Interviewer: What surface does this 64-residue minibinder cover on its target, an Lrp/AsnC family transcriptional regulator from Rhodosalinus?

The target sequence is: MLDDLDRRLLRQLQADPGQSLAALAERAATAPSVASRRLARLRAAGVLRGTRAVIDWRALGWSVEVSLRFTLDKTQPNAFDEFIAAARAVPEVLEIQTFLGSVDARLAVIARDMGHYQRIYRERILTLPHIADIEALMHVARIKDAEALPL

The starting binder is: MNDDDDDDYLLLLRTVFNREDVRLLKAVHRIAEETGSEEDYEAYVRLFDYLYGSNMQIIVVKVN

Modelled complex:
């Protein structure tokens, strides 16, 4: 269970994961040695899973981002597992979610341009098993992309 | 507020392949894979291009 200090540390880490331990501790109103031990505990418990670089894909020439929504033909019992396994192998698929509802699965796809996207679609997406139908929504703008818990 | 200026609109690009479209595309692709024929793969690409263009929508959505 997270206590108040744990929450303050995680809040500050979400705001600026690159800050020094000293700055993090100061902003969380604790000593650096205390912050260090608490973060180590959170890592060992699997609560703090790590950090990662966040890269502007458009700056690197990846100008197309698409959300693909699928319904699957679920007549076979392994339809979801087989679809997911195949989708995980597609490099341009960056996210996979499954749902309970009218949409069964969603894939986030990136591509350099429309021609590249259409090749991925033809060669890697339409070949996925158990597809019933597909709706593709091209991203126009990302209005909010918060990965911060409201601690 | 009665704000209707151009900044209130988004363009969305949407395509849909229904069950029949997907079935047809997969059948034509399977034929191309089985024959290994460049002509059969080109037929698959032409079918894809036709259906993609036919099923594409540009949707203007007012945001407020």
């Amino acid at each position: 269970m997270l206590d108040d200090l744990d929450r303050r540390l995680l809040r500050q880490l979400q705001a600026d994961p690159g800050q020094s331990l000293a700055a993090l501790a100061e902003r969380a109103a604790t000593a650096p040695s205390v912050a260090s031990r608490r973060l180590a505990r959170l890592r060992a418990a699997g609560v703090l899973r790590g950090t990662r670089a966040v890269i502007d894909w458009r700056a690197l020439g990846w100008s197309v981002e698409v959300s693909l929504r699928f319904t699957l033909d679920k007549t076979q019992p392994n339809a979801f597992d087989e679809f997911i396994a195949a989708a995980r192998a597609v490099p341009e698929v960056l996210e996979i979610q499954t749902f309970l509802g009218s949409v069964d699965a969603r894939l986030a796809v990136i591509a350099r341009d429309m021609g590249h996207y259409q090749r991925i679609y033809r060669e890697r997406i339409l070949t996925l098993p158990h597809i019933a139908d597909i709706e593709a929504l091209m991203h126009v703008a990302r209005i909010k992309d918060a990965e911060a818990l409201p601690l | 507020m009665n704000d209707d200026d151009d900044d209130d609109y988004l363009l969305l690009l949407r395509t849909v392949f229904n069950r029949e479209d997907v079935r047809l595309l997969k059948a034509v692709h399977r034929i191309a894979e089985e024959t290994g024929s460049e002509e059969d793969y080109e037929a698959y690409v032409r079918l894809f291009d036709y259906l993609y263009g036919s099923n594409m929508q540009i949707i203007v959505v007012k945001v407020n």

Designer: It covers an exposed strand edge and a neighbouring helix and loop. The binder's first strand pairs with target residues I134 to M138, while its two helices cover a patch around the target's Y121, L126 and I131. All structures and binding effects here are computed, not measured, and may be mistaken. Each mutant is compared with the template, the best design so far.

Interviewer: Take R to Q at position 19 and Y to Q at position 41. In the first helix, R19 grazes the target's A132 and D133; in the second, Y41 hydrogen-bonds to its E123. What's the effect?

Designer: Negative, and strongly so in the prediction. No reliable bound arrangement emerges. Losing the E123 bond may contribute, but the substitutions can't be separated.

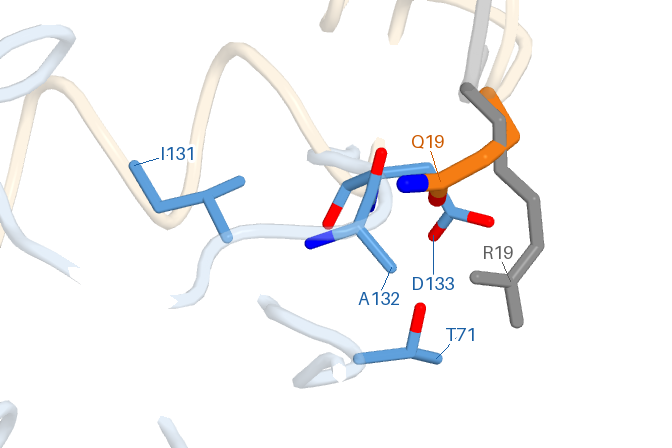
R to Q at position 19 near target A132 and D133, with the old side chain gray, the new one orange and target residues blue. Dashes in these pictures mark polar contacts in a single prediction; a bond that most other predictions lack is treated as absent in the text.

Interviewer: Consider T to W at position 15, whose backbone pairs with target A136, and V to K at position 22, which rests against target I131. Is that a downgrade?

Designer: Yes, a large predicted downgrade, with the binder's placement uncertain. Tryptophan may crowd the paired strands, and lysine may bring a charge into a hydrophobic contact.

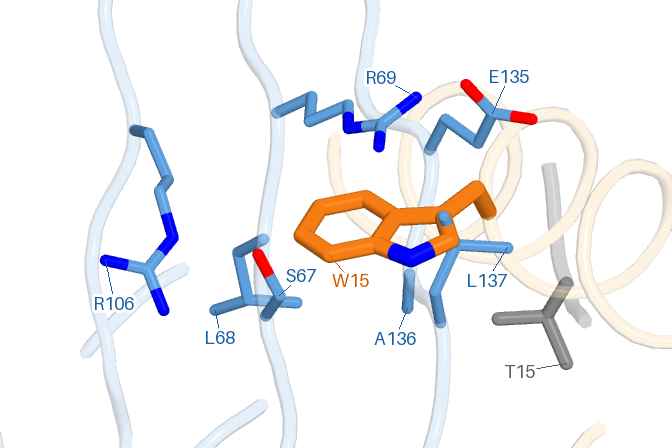
T to W at position 15, near target E135, A136 and L137.

Interviewer: Does F to N at position 17, with R to I at position 19, enhance binding? F17 lies against the target's Y121 and L126 and bonds to its I134 backbone, while R19 is peripheral.

Designer: No, it sharply reduces predicted binding, leaving no trustworthy pose. I suspect small, polar asparagine can't replace the ring on that hydrophobic patch, though position 19 may matter too.

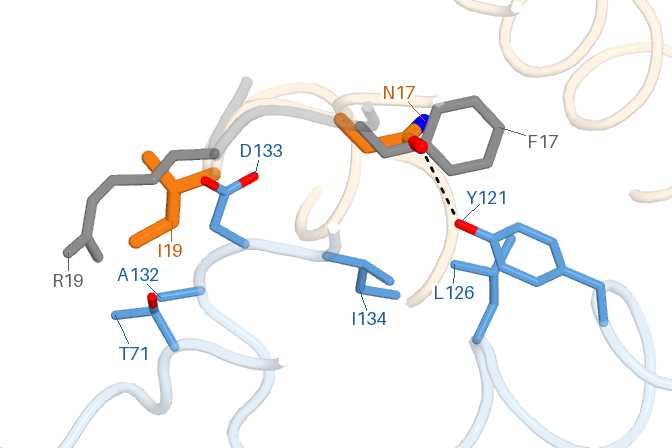
F to N at position 17 and R to I at position 19, near target Y121, L126 and D133.

Interviewer: Next come R to L at position 14, L to S at position 25 and K to N at position 26. R14 forms a salt bridge with target E135, L25 touches target L126, and K26 bonds to the target's backbone at L126 and L128. Is this likely to be harmful?

Designer: Yes, it's predicted to be very harmful, and the complex can't be modelled with confidence. Plausibly it gives up a charge pair, hydrophobic surface and lysine's reach all at once.

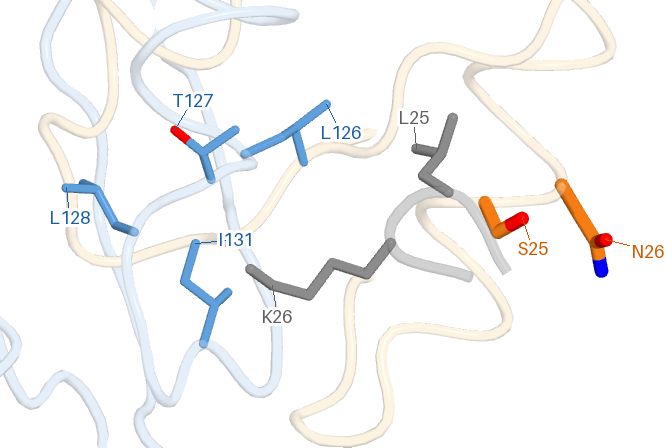
K to N at position 26 and L to S at position 25, beside target L126, L128 and I131.

Interviewer: Summarise the consequence of L to V at position 11 and Y to F at position 52. L11 only brushes target V140, and Y52 sits against target M114, Y117 and Q118.

Designer: Enhanced predicted binding, so this mutant becomes the template. V11 now nestles against V140 and forms a backbone hydrogen bond with it, while F52 keeps tyrosine's partners. Valine's preference for strands may extend the pairing, and the hydroxyl seems dispensable, but either substitution could supply the gain.

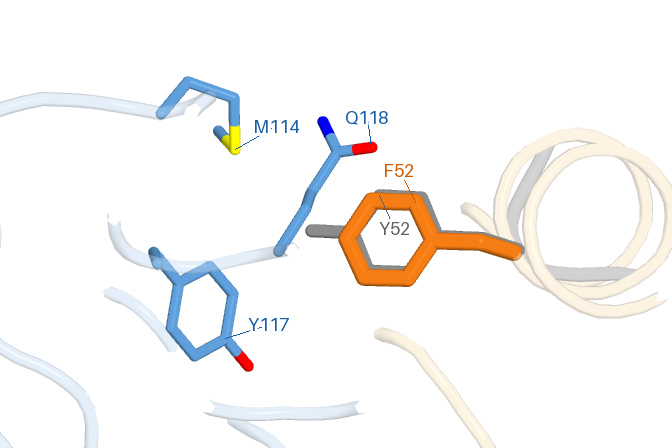
Y to F at position 52, against target M114, Y117 and Q118.

Interviewer: What's the effect, of V to F at position 11 and F to H at position 17? These residues meet target V140 and the Y121 patch, respectively.

Designer: Negative, by a wide computed margin, with no dependable pose. Phenylalanine may be too bulky at 11, and histidine, though aromatic, too polar at 17.

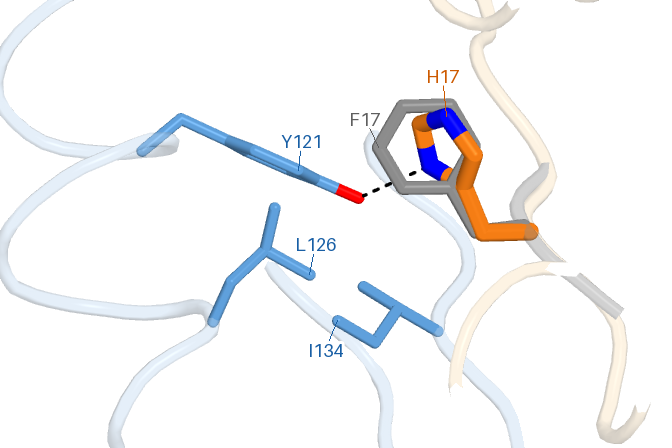
F to H at position 17, near target Y121, L126 and I134.

Interviewer: Should R to L at position 14, with T to G at position 15, count as a downgrade? R14 contacts target E135 and L137, and T15 pairs with target A136.

Designer: Yes, a severe one in the model. L14 touches target M138 instead, the salt bridge is gone, and G15 hardly meets A136. Binder L13 also loses its backbone bond to M138. Flexible glycine and the missing charge probably loosen the strand, and new contacts from the binder's helices don't compensate.

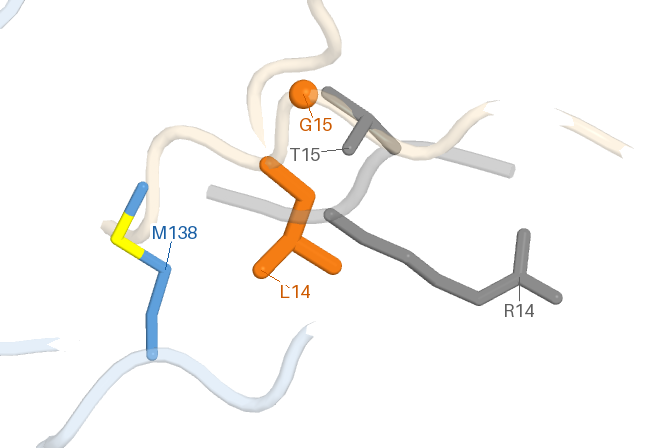
R to L at position 14 and T to G at position 15, with target M138.

Interviewer: Does L to I at position 25, with K to Q at position 26, enhance binding? Both contact target L126, and K26 also reaches L128 and I131.

Designer: No, it reduces predicted binding. Both new residues keep contact with L126, but Q26 loses the L128 bond and the I131 packing. Lysine's long chain and charged tip seem better suited to this loop, although isoleucine may share the cost.

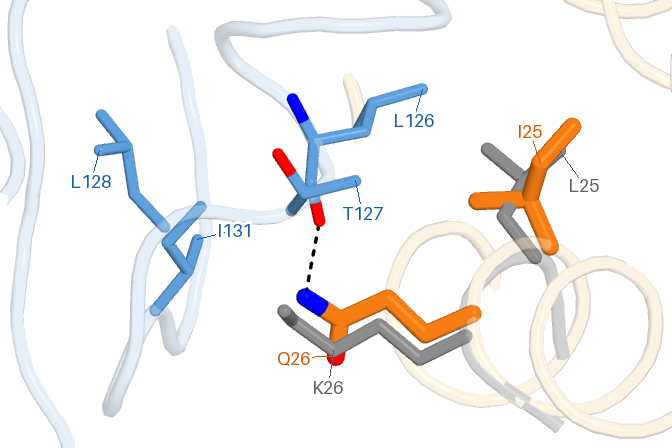
K to Q at position 26 and L to I at position 25, beside target L126, L128 and I131.

Interviewer: Is D to E at position 8, with L to Y at position 12, likely to be harmful? D8, in a loop, has no steady partner, and L12 touches target H139.

Designer: No, it's predicted to be beneficial, and both substitutions enter the template. E8 forms a salt bridge with target R142, perhaps through its extra reach, and the broader Y12 spans target M138 and H139. Binder D7 and Y9 also gain backbone bonds to target D145 and I143, lengthening the pairing.

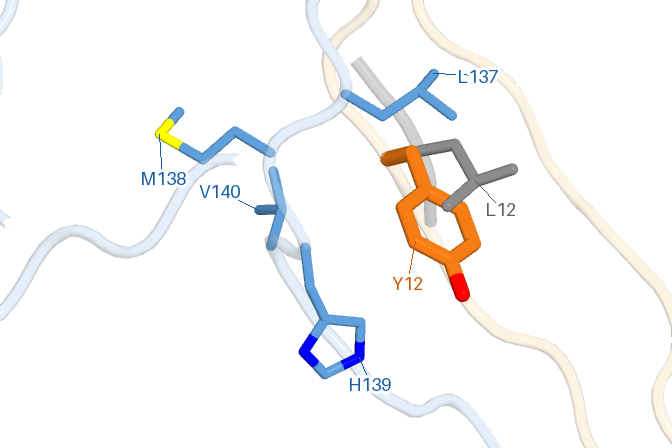
L to Y at position 12, near target M138 and H139.

Interviewer: Sum up L to D at position 10, I to T at position 31 and I to L at position 58. L10 leans on target H139 and R142, while neither isoleucine has a steady target contact.

Designer: Enhanced binding is predicted, and all three are carried forward. D10 hydrogen-bonds to H139 and forms a salt bridge with R142, which binder V63 now touches too, although bonds to target D145 are lost. T31 and L58 stay off the interface. Charge matching is the likeliest explanation, but it isn't isolated.

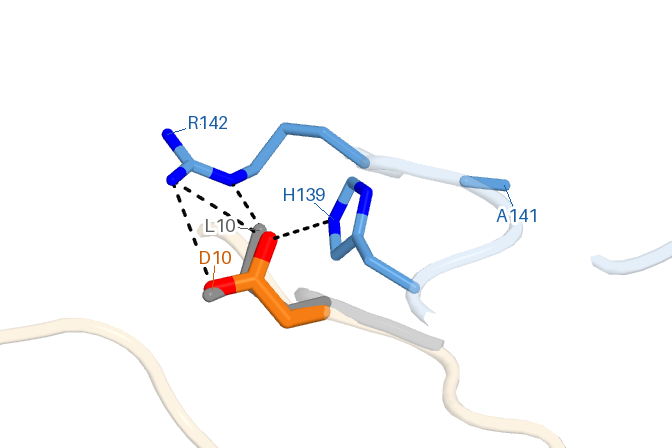
L to D at position 10, near target H139 and R142.

Interviewer: What about N to D at position 18 and E to A at position 20? N18 skims target A132 and D133, and E20 has no lasting partner.

Designer: Negative, as computed. Local contacts are unchanged, yet binder E8 loses its salt bridge and Y9 its backbone bond. D18 might repel D133, but that doesn't clearly explain those distant losses.

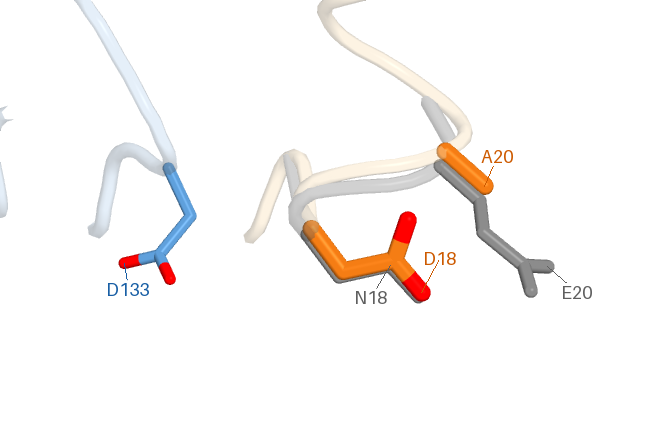
N to D at position 18 and E to A at position 20, with target D133.

Interviewer: Is D to R at position 7, with K to P at position 62, a downgrade? D7 lightly touches target I143 to D145, and K62 lies off the interface.

Designer: No, essentially a lateral move in the prediction, so the template stays. R7 makes a backbone bond with D145, P62 makes no steady contact, and binder E8 loses its salt bridge. The gain and loss may cancel.

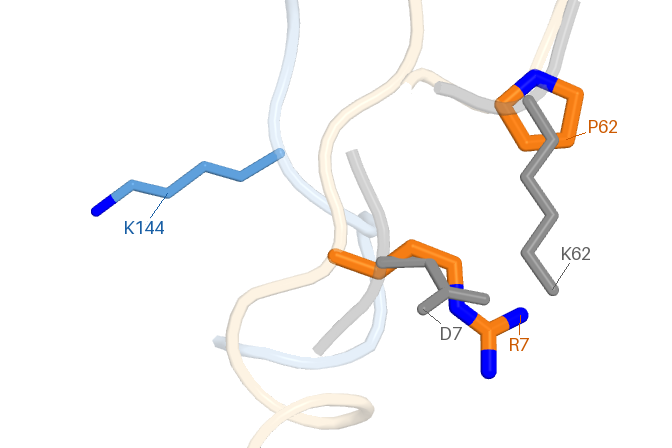
D to R at position 7 and K to P at position 62, with target K144.

Interviewer: Does L to E at position 25, with F to A at position 52, enhance binding? L25 meets target L126, and F52 covers target Y117, Q118 and Y121.

Designer: No, predicted binding falls steeply. A52 no longer reaches the target helix. E25 keeps L126 and hydrogen-bonds to Y121, but binder F17 loses L126. Removing a ring and placing a charge in this hydrophobic patch could both be costly.

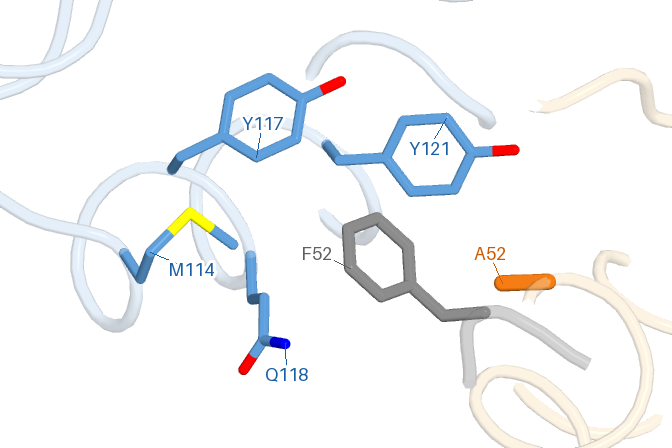
F to A at position 52, near target Y117, Q118 and Y121.

Interviewer: Take Y to W at position 12, F to L at position 17 and V to A at position 63. On the target, Y12 touches M138 and H139, F17 touches Y121 and L126, and V63 touches R142. Is harm likely?

Designer: Yes, considerable harm is predicted. With no credible pose, I can only infer that tryptophan fits poorly or that the smaller residues leave gaps.

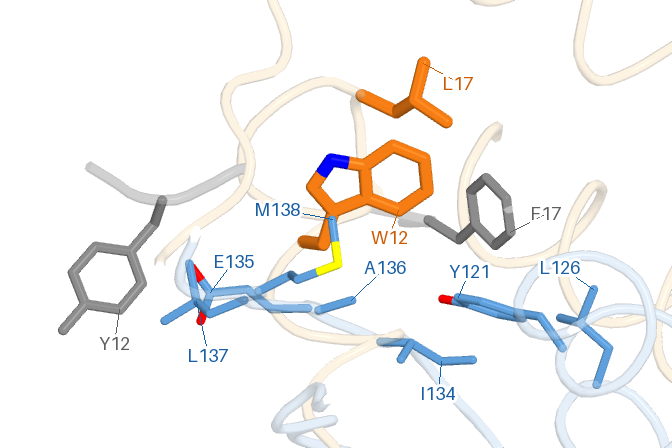
Y to W at position 12 and F to L at position 17, near target Y121, L126 and M138.

Interviewer: Summarise F to L at position 17 when paired with Y to F at position 41. F17 bridges target Y121 and L126, and Y41 bonds to target E123.

Designer: Reduced predicted binding. L17 keeps Y121 and its backbone bond but misses L126, and F41, lacking the hydroxyl, loses E123. Either loss could matter. This milder drop suggests leucine alone doesn't account for the previous mutant's collapse.

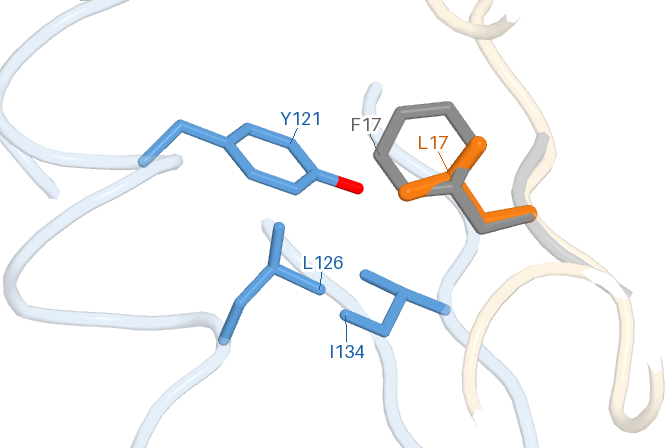
F to L at position 17, near target Y121, L126 and I134.

Interviewer: What's the effect of combining D to R at position 7, N to D at position 18 and E to A at position 20? The old residues touch the target faintly at most.

Designer: Neutral, by prediction, so the template is kept. R7 again bonds to the backbone of target D145, while D18 and A20 gain nothing. Since those two cost something on their own, R7 appears to offset them, perhaps by securing the strand's end.

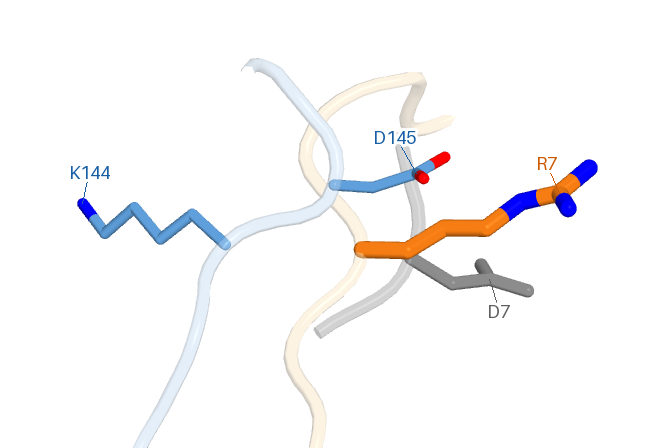
D to R at position 7, near target K144 and D145.

Interviewer: Consider Y to F at position 12, L to E at position 13 and R to K at position 14. Y12 and L13 rest on target M138, Y12 also on H139, and R14 pairs with target E135. Is this a downgrade?

Designer: Yes, a large predicted one. E13 and K14 keep their predecessors' contacts, but F12 trades H139 for target L137, and binder E8 and Y9 lose their bonds to the target. Glutamate beside hydrophobic M138 may be unfavourable, though the contacts only partly explain so large a drop.

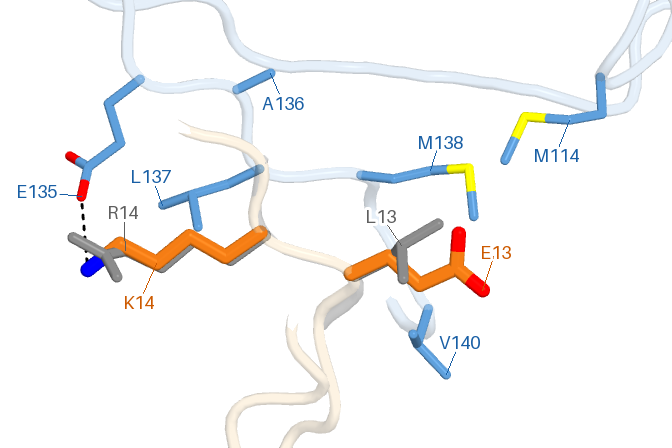
L to E at position 13 and R to K at position 14, near target E135, L137 and M138.

Interviewer: Which design comes out best overall?

Designer: The one carrying E8, D10, V11, Y12, T31, F52 and L58. It is predicted to bind far better than the start, with a confidently modelled interface.

Its sequence is: MNDDDDDEYDVYLRTVFNREDVRLLKAVHRTAEETGSEEDYEAYVRLFDYLFGSNMQLIVVKVN

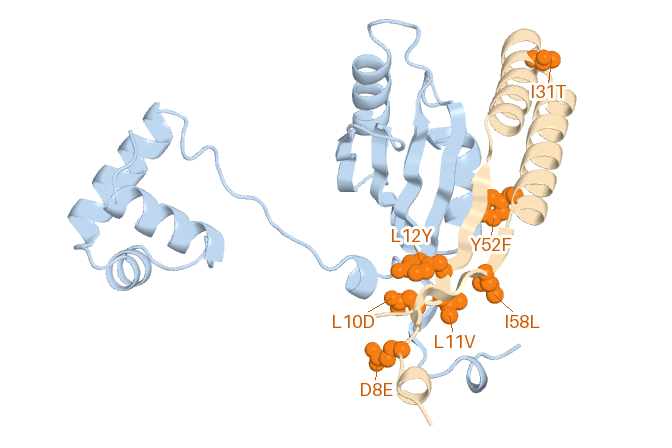
The final complex, with the target pale blue, the binder pale orange and side chains that differ from the start as orange spheres.

Interviewer: So what does this target want from a binder?

Designer: The predictions favor a long strand, binder positions 9 to 17, paired with target I134 to I143. Along and beside it, they favor acidic residues at 8 and 10 facing target R142, valine at 11, tyrosine at 12, a hydrophobic residue at 13, and arginine at 14 facing target E135.

Over the target's helix and loop, they favor phenylalanine at 17, aromatic rings at 48 and 52, and aliphatic residues at 22 and 25, bordered by hydrogen bonds from binder K26 and Y41. They disfavor small or polar replacements in that hydrophobic cluster, and glycine or tryptophan at 15. Because substitutions come in groups, and position 48 is never varied, these individual preferences remain inferences.